Mutating a nanobody against a Beijerinckiaceae Smr/MutS family protein

The target was an Smr/MutS family protein from Beijerinckiaceae, possibly a single domain of it. The nanobody (VHH) was modelled at a site centred on the target's N-terminal loop and the helix that follows.

Target sequence: MIDLHGLRRQEAFIALRHFLSRAQRDGARLVLVVTGKGERGGAEDAESGVLRRNVPHWLRAAEYNAIVVGFEEATRSHGGAGALYVRLRRRDRAPRGMQSP

Starting nanobody: QVQLVESGGGLVQAGGTLKLSCAASGSISGILRTAWYRQAPGKQRELVASIFDFGFAIYADSVKGRFTISKDNAENTLYLRMNSLKPEDTAVYYCKASVRRGPGADEYWGQGTQVTVSS

The two are predicted to dock like this:
Amino acid sequence: MIDLHGLRRQEAFIALRHFLSRAQRDGARLVLVVTGKGERGGAEDAESGVLRRNVPHWLRAAEYNAIVVGFEEATRSHGGAGALYVRLRRRDRAPRGMQSP
Amino acid sequence: QVQLVESGGGLVQAGGTLKLSCAASGSISGILRTAWYRQAPGKQRELVASIFDFGFAIYADSVKGRFTISKDNAENTLYLRMNSLKPEDTAVYYCKASVRRGPGADEYWGQGTQVTVSS
């Protein structure tokens, strides 16, 4: 599980990438990512709203194709889920030759 | 339900070193992330450093290379080693913990410890 709540966008992006890569390497298949719901007023709500909107977008990016199988909301609260279940691709001992970064 | 108590602050000359401690007690299972924040007079509270339960650390640009966050899980204590201190590091330093509550997290804050760096 990782808690991104209250982190700025760039910090959360870097931390999430590190967390998912490490979790996959360690054999995890399902992880929980907390983004926060953004239900309070003020800067914390604005940042949680940014993460809630951006994390799904990040998880669909090409850099996650080898790591993320899919994801779904962990709760049904609307105005945005505060967390995502993220399914991870198994990391087998695949050859490392011809793949680009 | 988590109590955080900071210590180790004080007065130090520029270029000096301090080590801050944050002792955690109470219902401390489920801590996901711990952090140091600081607040200088007339400024907003800002993140200094954060460390996740899996060991990944984040630093503010202004302290990167000078400050080190670490934790001792056996003692439930968070540390901030501050090297090459500058007058602009003068602030009240706060400890924060993020603790899992279902699909979310609760925040807990310490009372703060004063750090004053003289030129």

No experimental measurements were used, so both the structures and the binding effects are computational predictions. Numbering runs sequentially along each chain and follows no antibody scheme.

In the starting model, the binder's CDR1 and CDR3 met the target's loop around M1, D3 and H5. Hydrophobic CDR2 side chains covered target I2 and L7 and the helix face bearing E11, I14, A15, H18 and F19. Each candidate was built from and compared with the template, meaning the best design up to that point. All mutations were in the binder.

1. The first mutation was I58W, which enlarged a CDR2 residue resting on target L7 and E11: predicted binding worsened greatly. The candidate could not be placed reliably on the target, leaving no contacts to explain the drop.

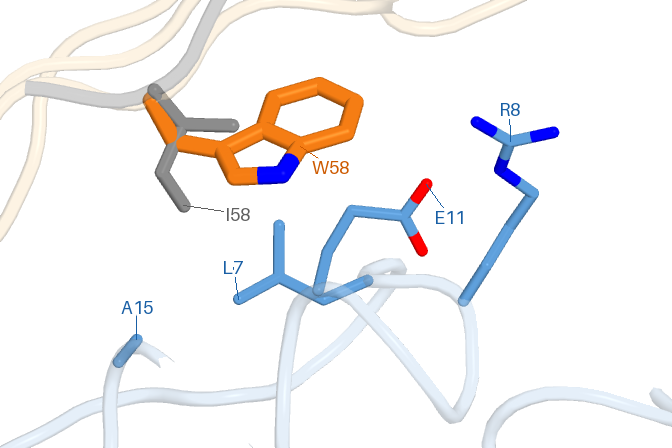
I58W near target L7, R8, E11 and A15, with the old side chain in gray, the new one in orange and target residues in blue. These views use one predicted model apiece and draw its polar contacts as dashes; only those that persist from model to model count as bonds in the text.

2. Let's talk about E107D, which shortened a CDR3 glutamate lying close to the like-charged target E44. It helped predicted binding and was carried forward. D107 lay against target H5 and hydrogen-bonded to it, so the shorter side chain probably brought the carboxylate to a more suitable partner.

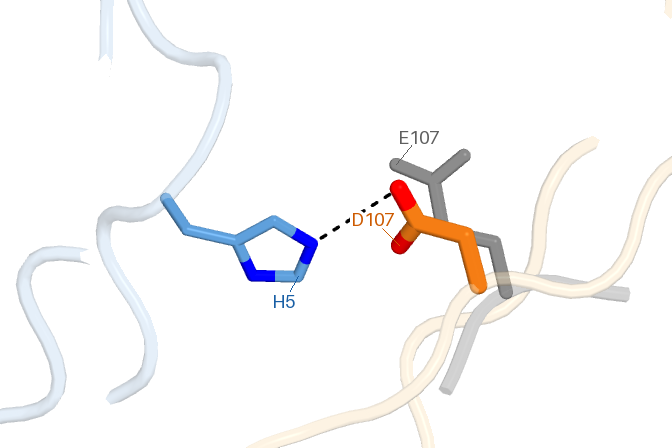
E107D beside target H5.

3. I58W was tried on the new template, again replacing the isoleucine over target L7 and E11. It seemed from the prediction that this variant bound less strongly than the template. W58 touched E11 but not L7, suggesting that here the indole gave up a hydrophobic contact without finding another.

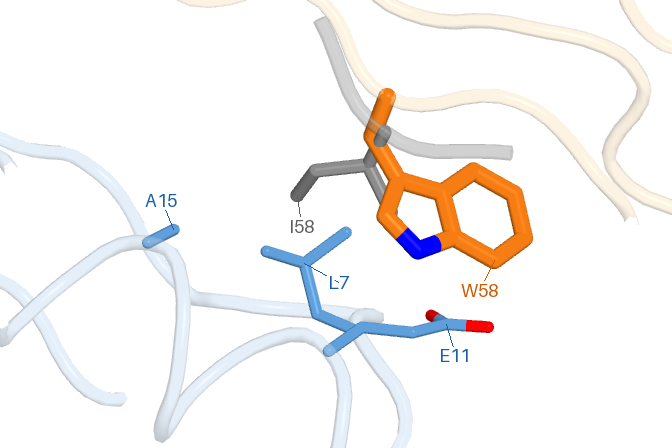
I58W with target L7, E11 and A15.

4. F56W enlarged a CDR2 ring lying across target I14, A15 and H18, while D107E reverted the aspartate bonded to target H5. Against the target, the pair made for a much worse predicted binder, with no dependable pose. The reversion undid an earlier gain, and tryptophan may have fitted the helix poorly.

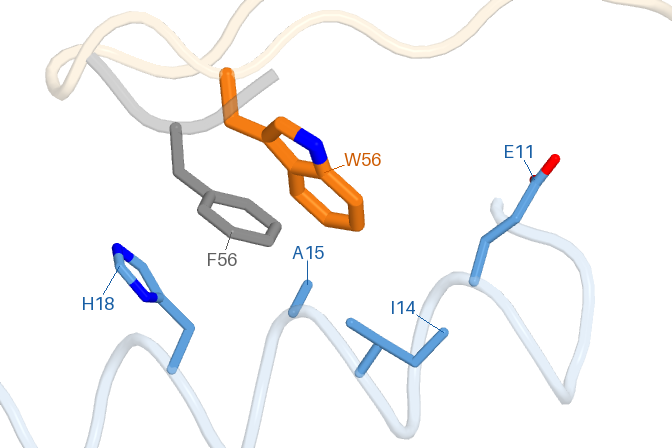
F56W with target E11, I14, A15 and H18.

5. F54D put a charge in place of a CDR2 ring touching target I2, H18 and F19, and D107S changed the partner of target H5. As for the outcome, the binder ended up binding worse in the model. D54 hydrogen-bonded to H18 and formed a salt bridge with target R22, while S107 kept a hydrogen bond to H5. These polar contacts apparently did not repay the packing lost across the two positions.

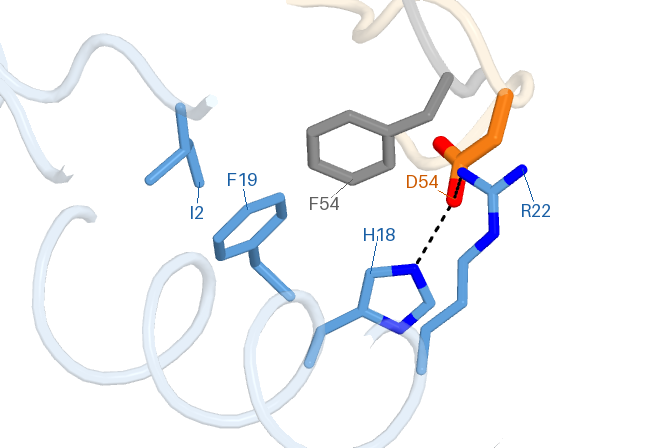
F54D with target I2, H18, F19 and R22.

6. This candidate combined L32R, F52Y and G102L. Binder L32 in CDR1 had leaned on target M1 and D3, F52 in CDR2 had covered target I2 and A15, and G102 in CDR3 had grazed M1 and the target's own L32. Predicted binding strength seemed far lower than for the template. No trustworthy complex emerged. Adding polar groups at two packing positions was a plausible cause, but no mutation could be singled out.

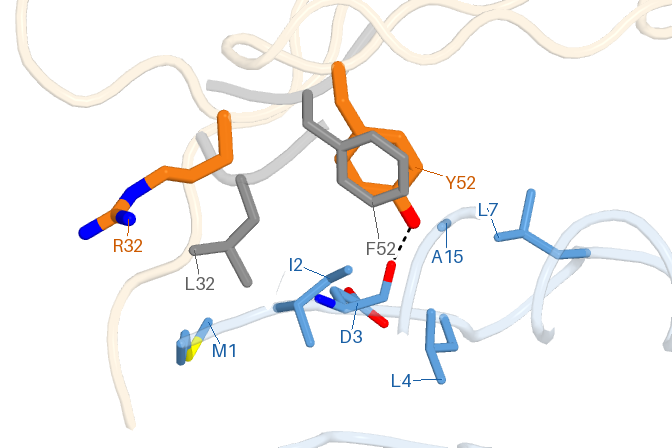
F52Y and L32R with target M1, I2, D3, L4, L7 and A15.

7. Next came F56Y and I58A, at residues covering target I14, A15 and H18 and target L7 and E11 respectively, plus A105R, at a CDR3 alanine skimming target D3, H5 and V34: computed binding worsened sharply. Y56 kept the same neighbours, and R105 gained a salt bridge to D3 and a hydrogen bond to H5. A58 lost L7, although binder L47 and F52 now reached it and binder K64 paired with E11. Binder D107 lost its hold on H5, perhaps displaced by the arginine. New contacts alone were thus a poor guide to the result.

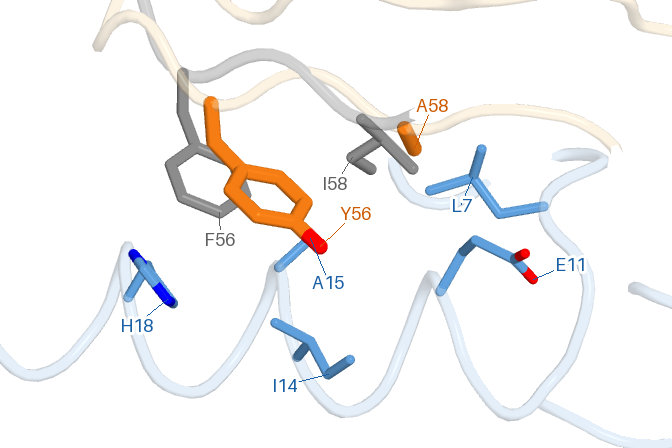
F56Y and I58A with target L7, E11, I14, A15 and H18.

8. Let's turn to P103L and G104R in CDR3, where the proline had only brushed target L32, V34, A74 and A83, and the glycine target M1 and V34. The pair helped predicted binding, and both joined the template. L103 settled against target L32, H78 and Y85, while R104 remained peripheral. Elsewhere, binder F54 reached target R22 and binder K96 formed a salt bridge with target E44, though D107 lost its packing against H5. Leucine filling an underused, largely hydrophobic patch was the likeliest explanation, but neither mutation was tested alone.

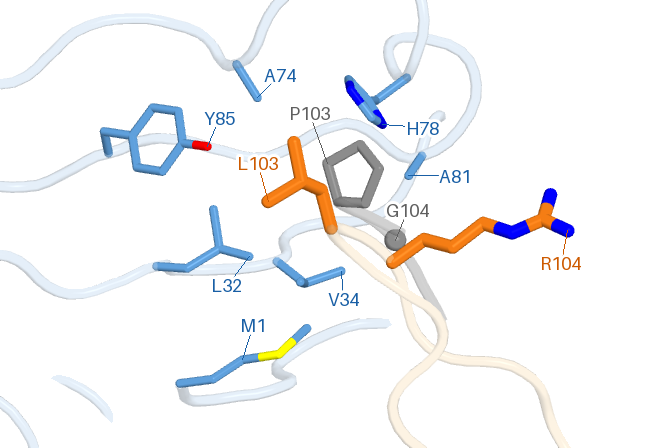
P103L and G104R with target M1, L32, V34, H78 and Y85 among the surrounding residues.

9. S98Y and A105K enlarged two small CDR3 residues at target D3, where the serine had made a hydrogen bond and the alanine a packing contact. The variant seemed to bind far less strongly than the template in the prediction. Both new side chains lay against target H5 instead, suggesting that they were too large to preserve the arrangement around D3.

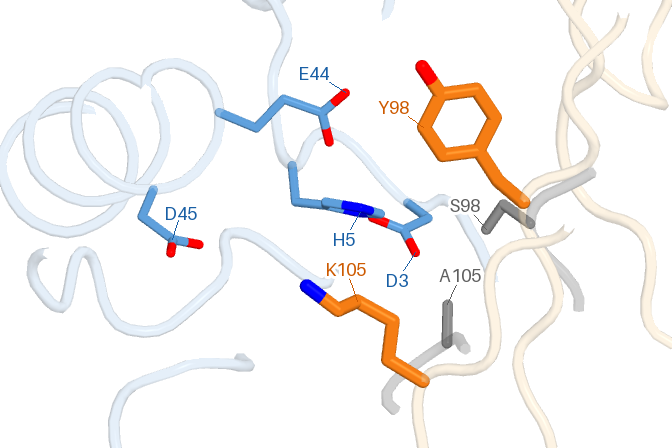
A105K and S98Y with target D3, H5, E44 and D45.

10. F56Y added a hydroxyl to the ring over target I14, A15 and H18, while S98R and A105L replaced the same small neighbours of target D3. Together they made for a far worse predicted binder. Its placement was uncertain, so there were no contacts to interpret. Crowding near D3 may have outweighed any attraction offered by the arginine, and the tyrosine may also have contributed.

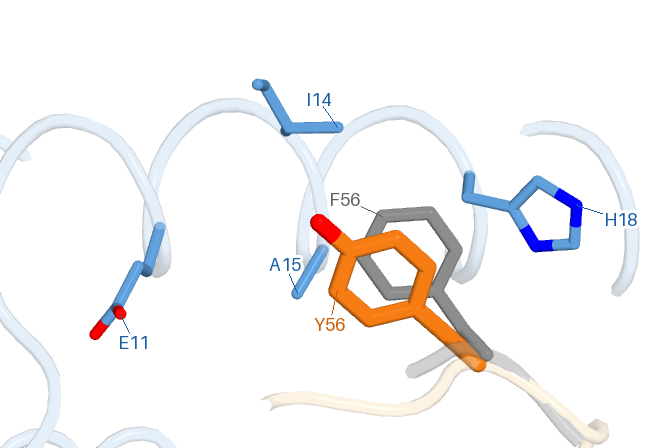
F56Y with target E11, I14, A15 and H18.

11. F52V shrank the ring seated on target I2, L7 and A15, and R104V replaced an arginine in marginal contact with target M1 and V34. With these two, the binder ended up with much worse computed binding. V52 kept the same partners and V104 just grazed target A81. However, binder F54 lost target I2 and F19, and binder A105 lost target D3. New contacts from binder D53 to target R22 and binder L103 to target A74 did not compensate. The bulk of F52 may have helped seat the neighbouring ring.

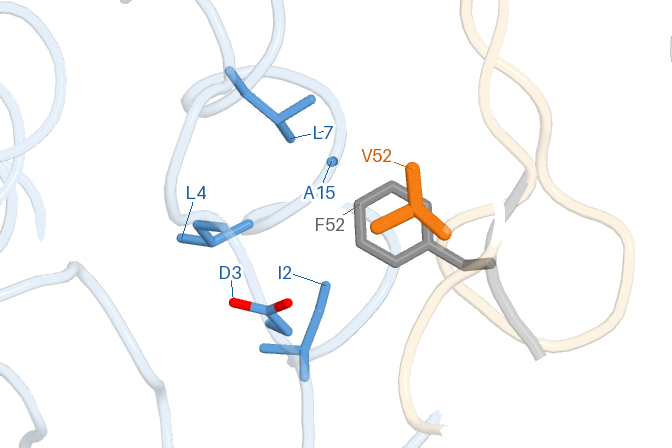
F52V with target I2, D3, L4, L7 and A15.

12. R33M changed a CDR1 arginine that hydrogen-bonded to the backbone of target D3 and H5, formed a salt bridge with D3 and touched target L7. Modelled binding strength seemed much lower than for the template. M33 made no lasting contact, and binder D107 now sat near the like-charged D3. Methionine is long but lacks the guanidinium group, which was probably what anchored the target's loop.

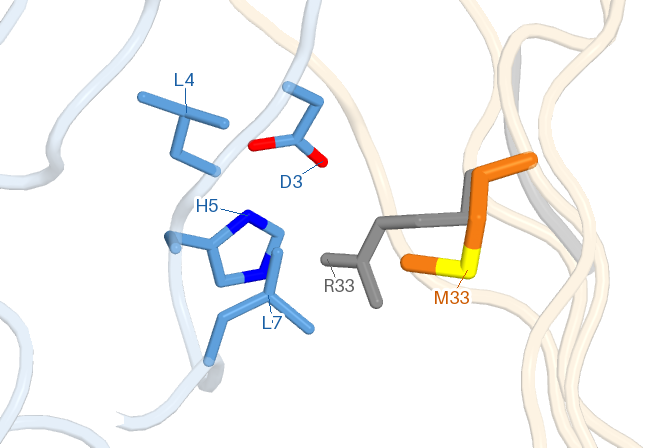
R33M with target D3, L4, H5 and L7.

13. Here the mutations were L32N, at a contact with target M1 and D3; F54W, at the ring on target I2, F19 and R22; and L103F, at the leucine against target L32, H78 and Y85. Predicted binding worsened. Of those target partners, N32 kept only M1, W54 only F19, and F103 only L32 and Y85. Binder S98 and A105 also let go of D3. All three replacements appeared to fit less well, though their individual costs were unknown.

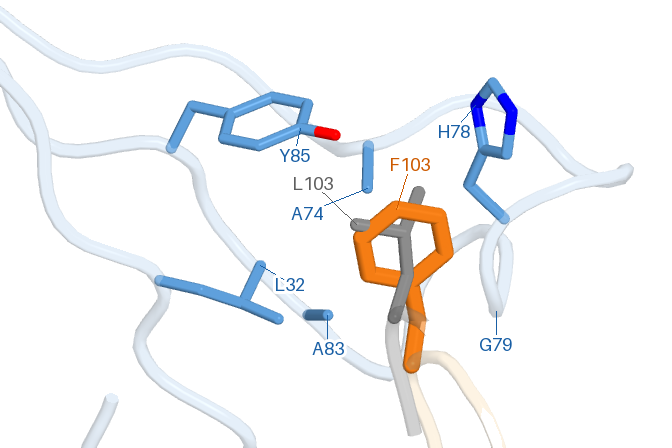
L103F with target L32, A74, H78, G79, A83 and Y85.

14. Let's talk about R100N, R104K and D107G, all in CDR3. R100 had rested on target M1, R104 had skimmed M1 and V34, and D107 had bonded to target H5 while lying near target E44. The combination badly hurt predicted binding and gave no reliable pose. Giving up the M1 and H5 contacts could have cost more than removing an acid near E44 saved.

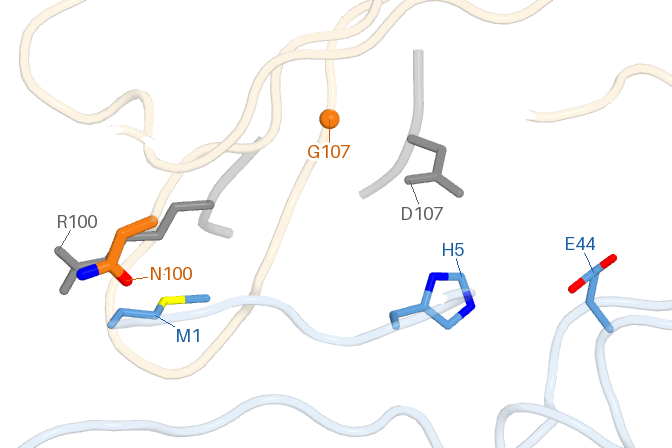
R100N and D107G with target M1, H5 and E44.

15. I58W returned, now with S98T and A105S. The isoleucine had touched target L7 and E11, the serine had hydrogen-bonded to target D3, and the alanine had sat against D3. It seemed from the model that this variant bound more strongly than the template, and all three mutations were kept. W58 spread over target Q10, E11 and I14, and S105 took over hydrogen bonding to D3, leaving T98 in faint contact with target H5. Binder S50 gained a hydrogen bond to E11, and binder F54 a backbone hydrogen bond with target R22. Meanwhile, D3 lost its contact with binder L32 and its salt bridge with binder R33. Since I58W alone had twice been unfavourable, its fit probably depended on the accompanying mutations or the CDR3 changes inherited from candidate 8.

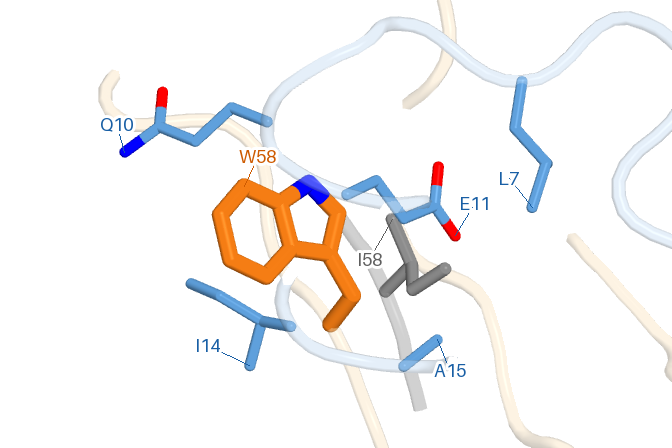
I58W with target L7, Q10, E11, I14 and A15.

16. F56Y was then made alone, at the ring covering target I14, A15 and H18. Against the target, it made for a far worse predicted binder. Y56 retained those contacts, but neighbouring binder W58 lost target Q10 and I14. The hydroxyl may have disturbed how CDR2 lay along the helix, which would also fit the results of candidates 7 and 10.

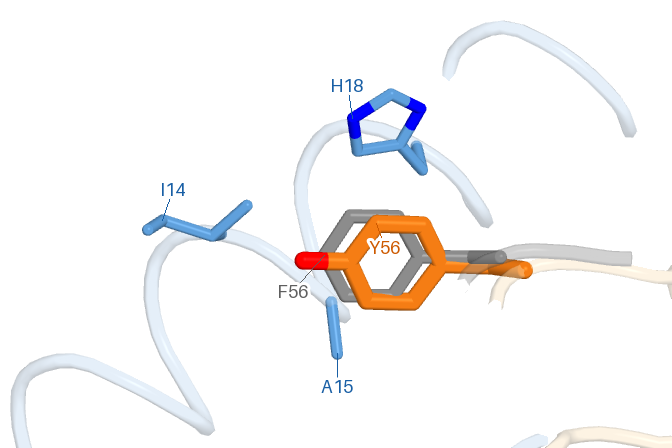
F56Y with target I14, A15 and H18.

17. R33H replaced the arginine holding the backbone of target D3 and H5, W58Y the indole on target Q10, E11 and I14, and R100F the arginine against target M1. As for this trio, the binder ended up binding far worse in the prediction, without a well-defined pose. Histidine probably could not reproduce arginine's reach and hydrogen bonding, in line with R33M, though the other mutations may have added to the loss.

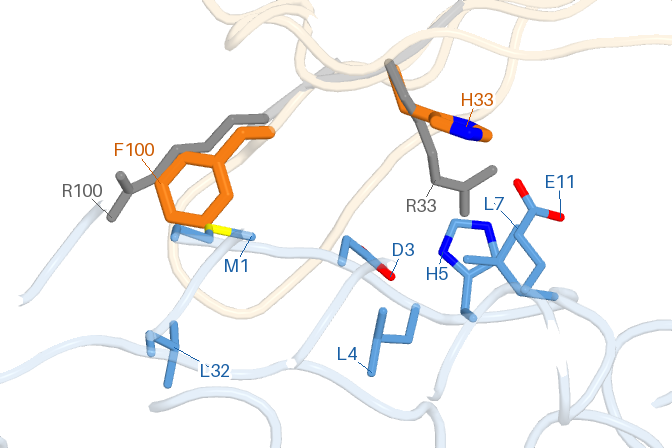
R33H and R100F, with the variant laid onto the template's pose, near target M1, D3, L4, H5, L7, E11 and L32.

18. L32F put a ring in place of the binder's CDR1 leucine on target M1. Computed binding strength seemed far lower than for the template. F32 contacted target D3 instead, while adjacent binder R33 lost its hydrogen bonds to the D3 and H5 backbone and paired with target E11. Binder W58 also lost target I14. The larger side chain likely pushed the arginine out of its anchoring position.

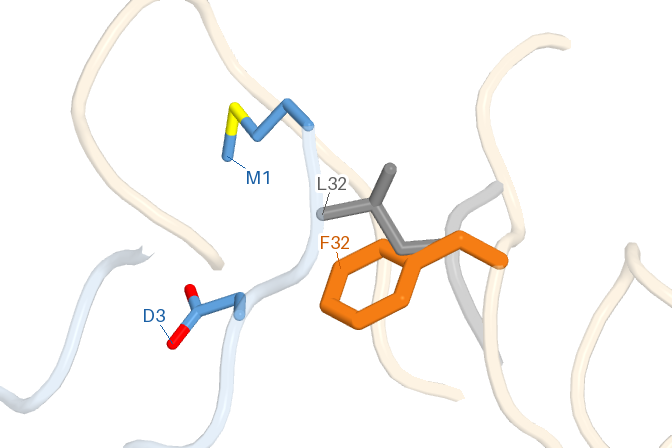
L32F with target M1 and D3.

The best design overall was candidate 15, which carried I58W, S98T, P103L, G104R, A105S and E107D. It was predicted to bind far better than the starting nanobody, and its interface was modelled with confidence.

Final sequence: QVQLVESGGGLVQAGGTLKLSCAASGSISGILRTAWYRQAPGKQRELVASIFDFGFAWYADSVKGRFTISKDNAENTLYLRMNSLKPEDTAVYYCKATVRRGLRSDDYWGQGTQVTVSS

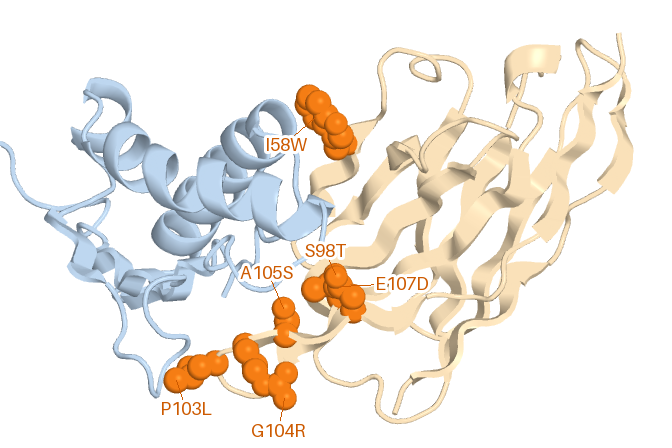
The whole final complex, with the target in pale blue, the binder in pale orange and side chains that differ from the start as orange spheres.

At the target's N-terminal loop, the predictions favored arginine at binder position 33 to hold the D3 and H5 backbone, with binder L32 and R100 against target M1. They also favored small side chains nearby, ending with threonine at 98 and a serine at 105 that bonded to target D3, and aspartate over glutamate at 107 for target H5.

Over target I2, L7 and the helix, they favored phenylalanines at binder positions 52, 54 and 56. Tryptophan at 58 extended that cover only alongside the later CDR3 mutations. Leucine at 103, introduced with arginine at 104, added a hydrophobic contact at target L32 and H78.

The clearest things to avoid, each predicted from a single mutation, were removing the guanidinium at binder position 33, adding a ring at 32 and adding a hydroxyl at 56. The combined mutations argued more tentatively against shrinking 52, charging or enlarging 54, and placing bulky residues at 98 and 105. Overall, the predictions favored keeping snug hydrophobic packing and the backbone hydrogen bonds over trading them for new salt bridges.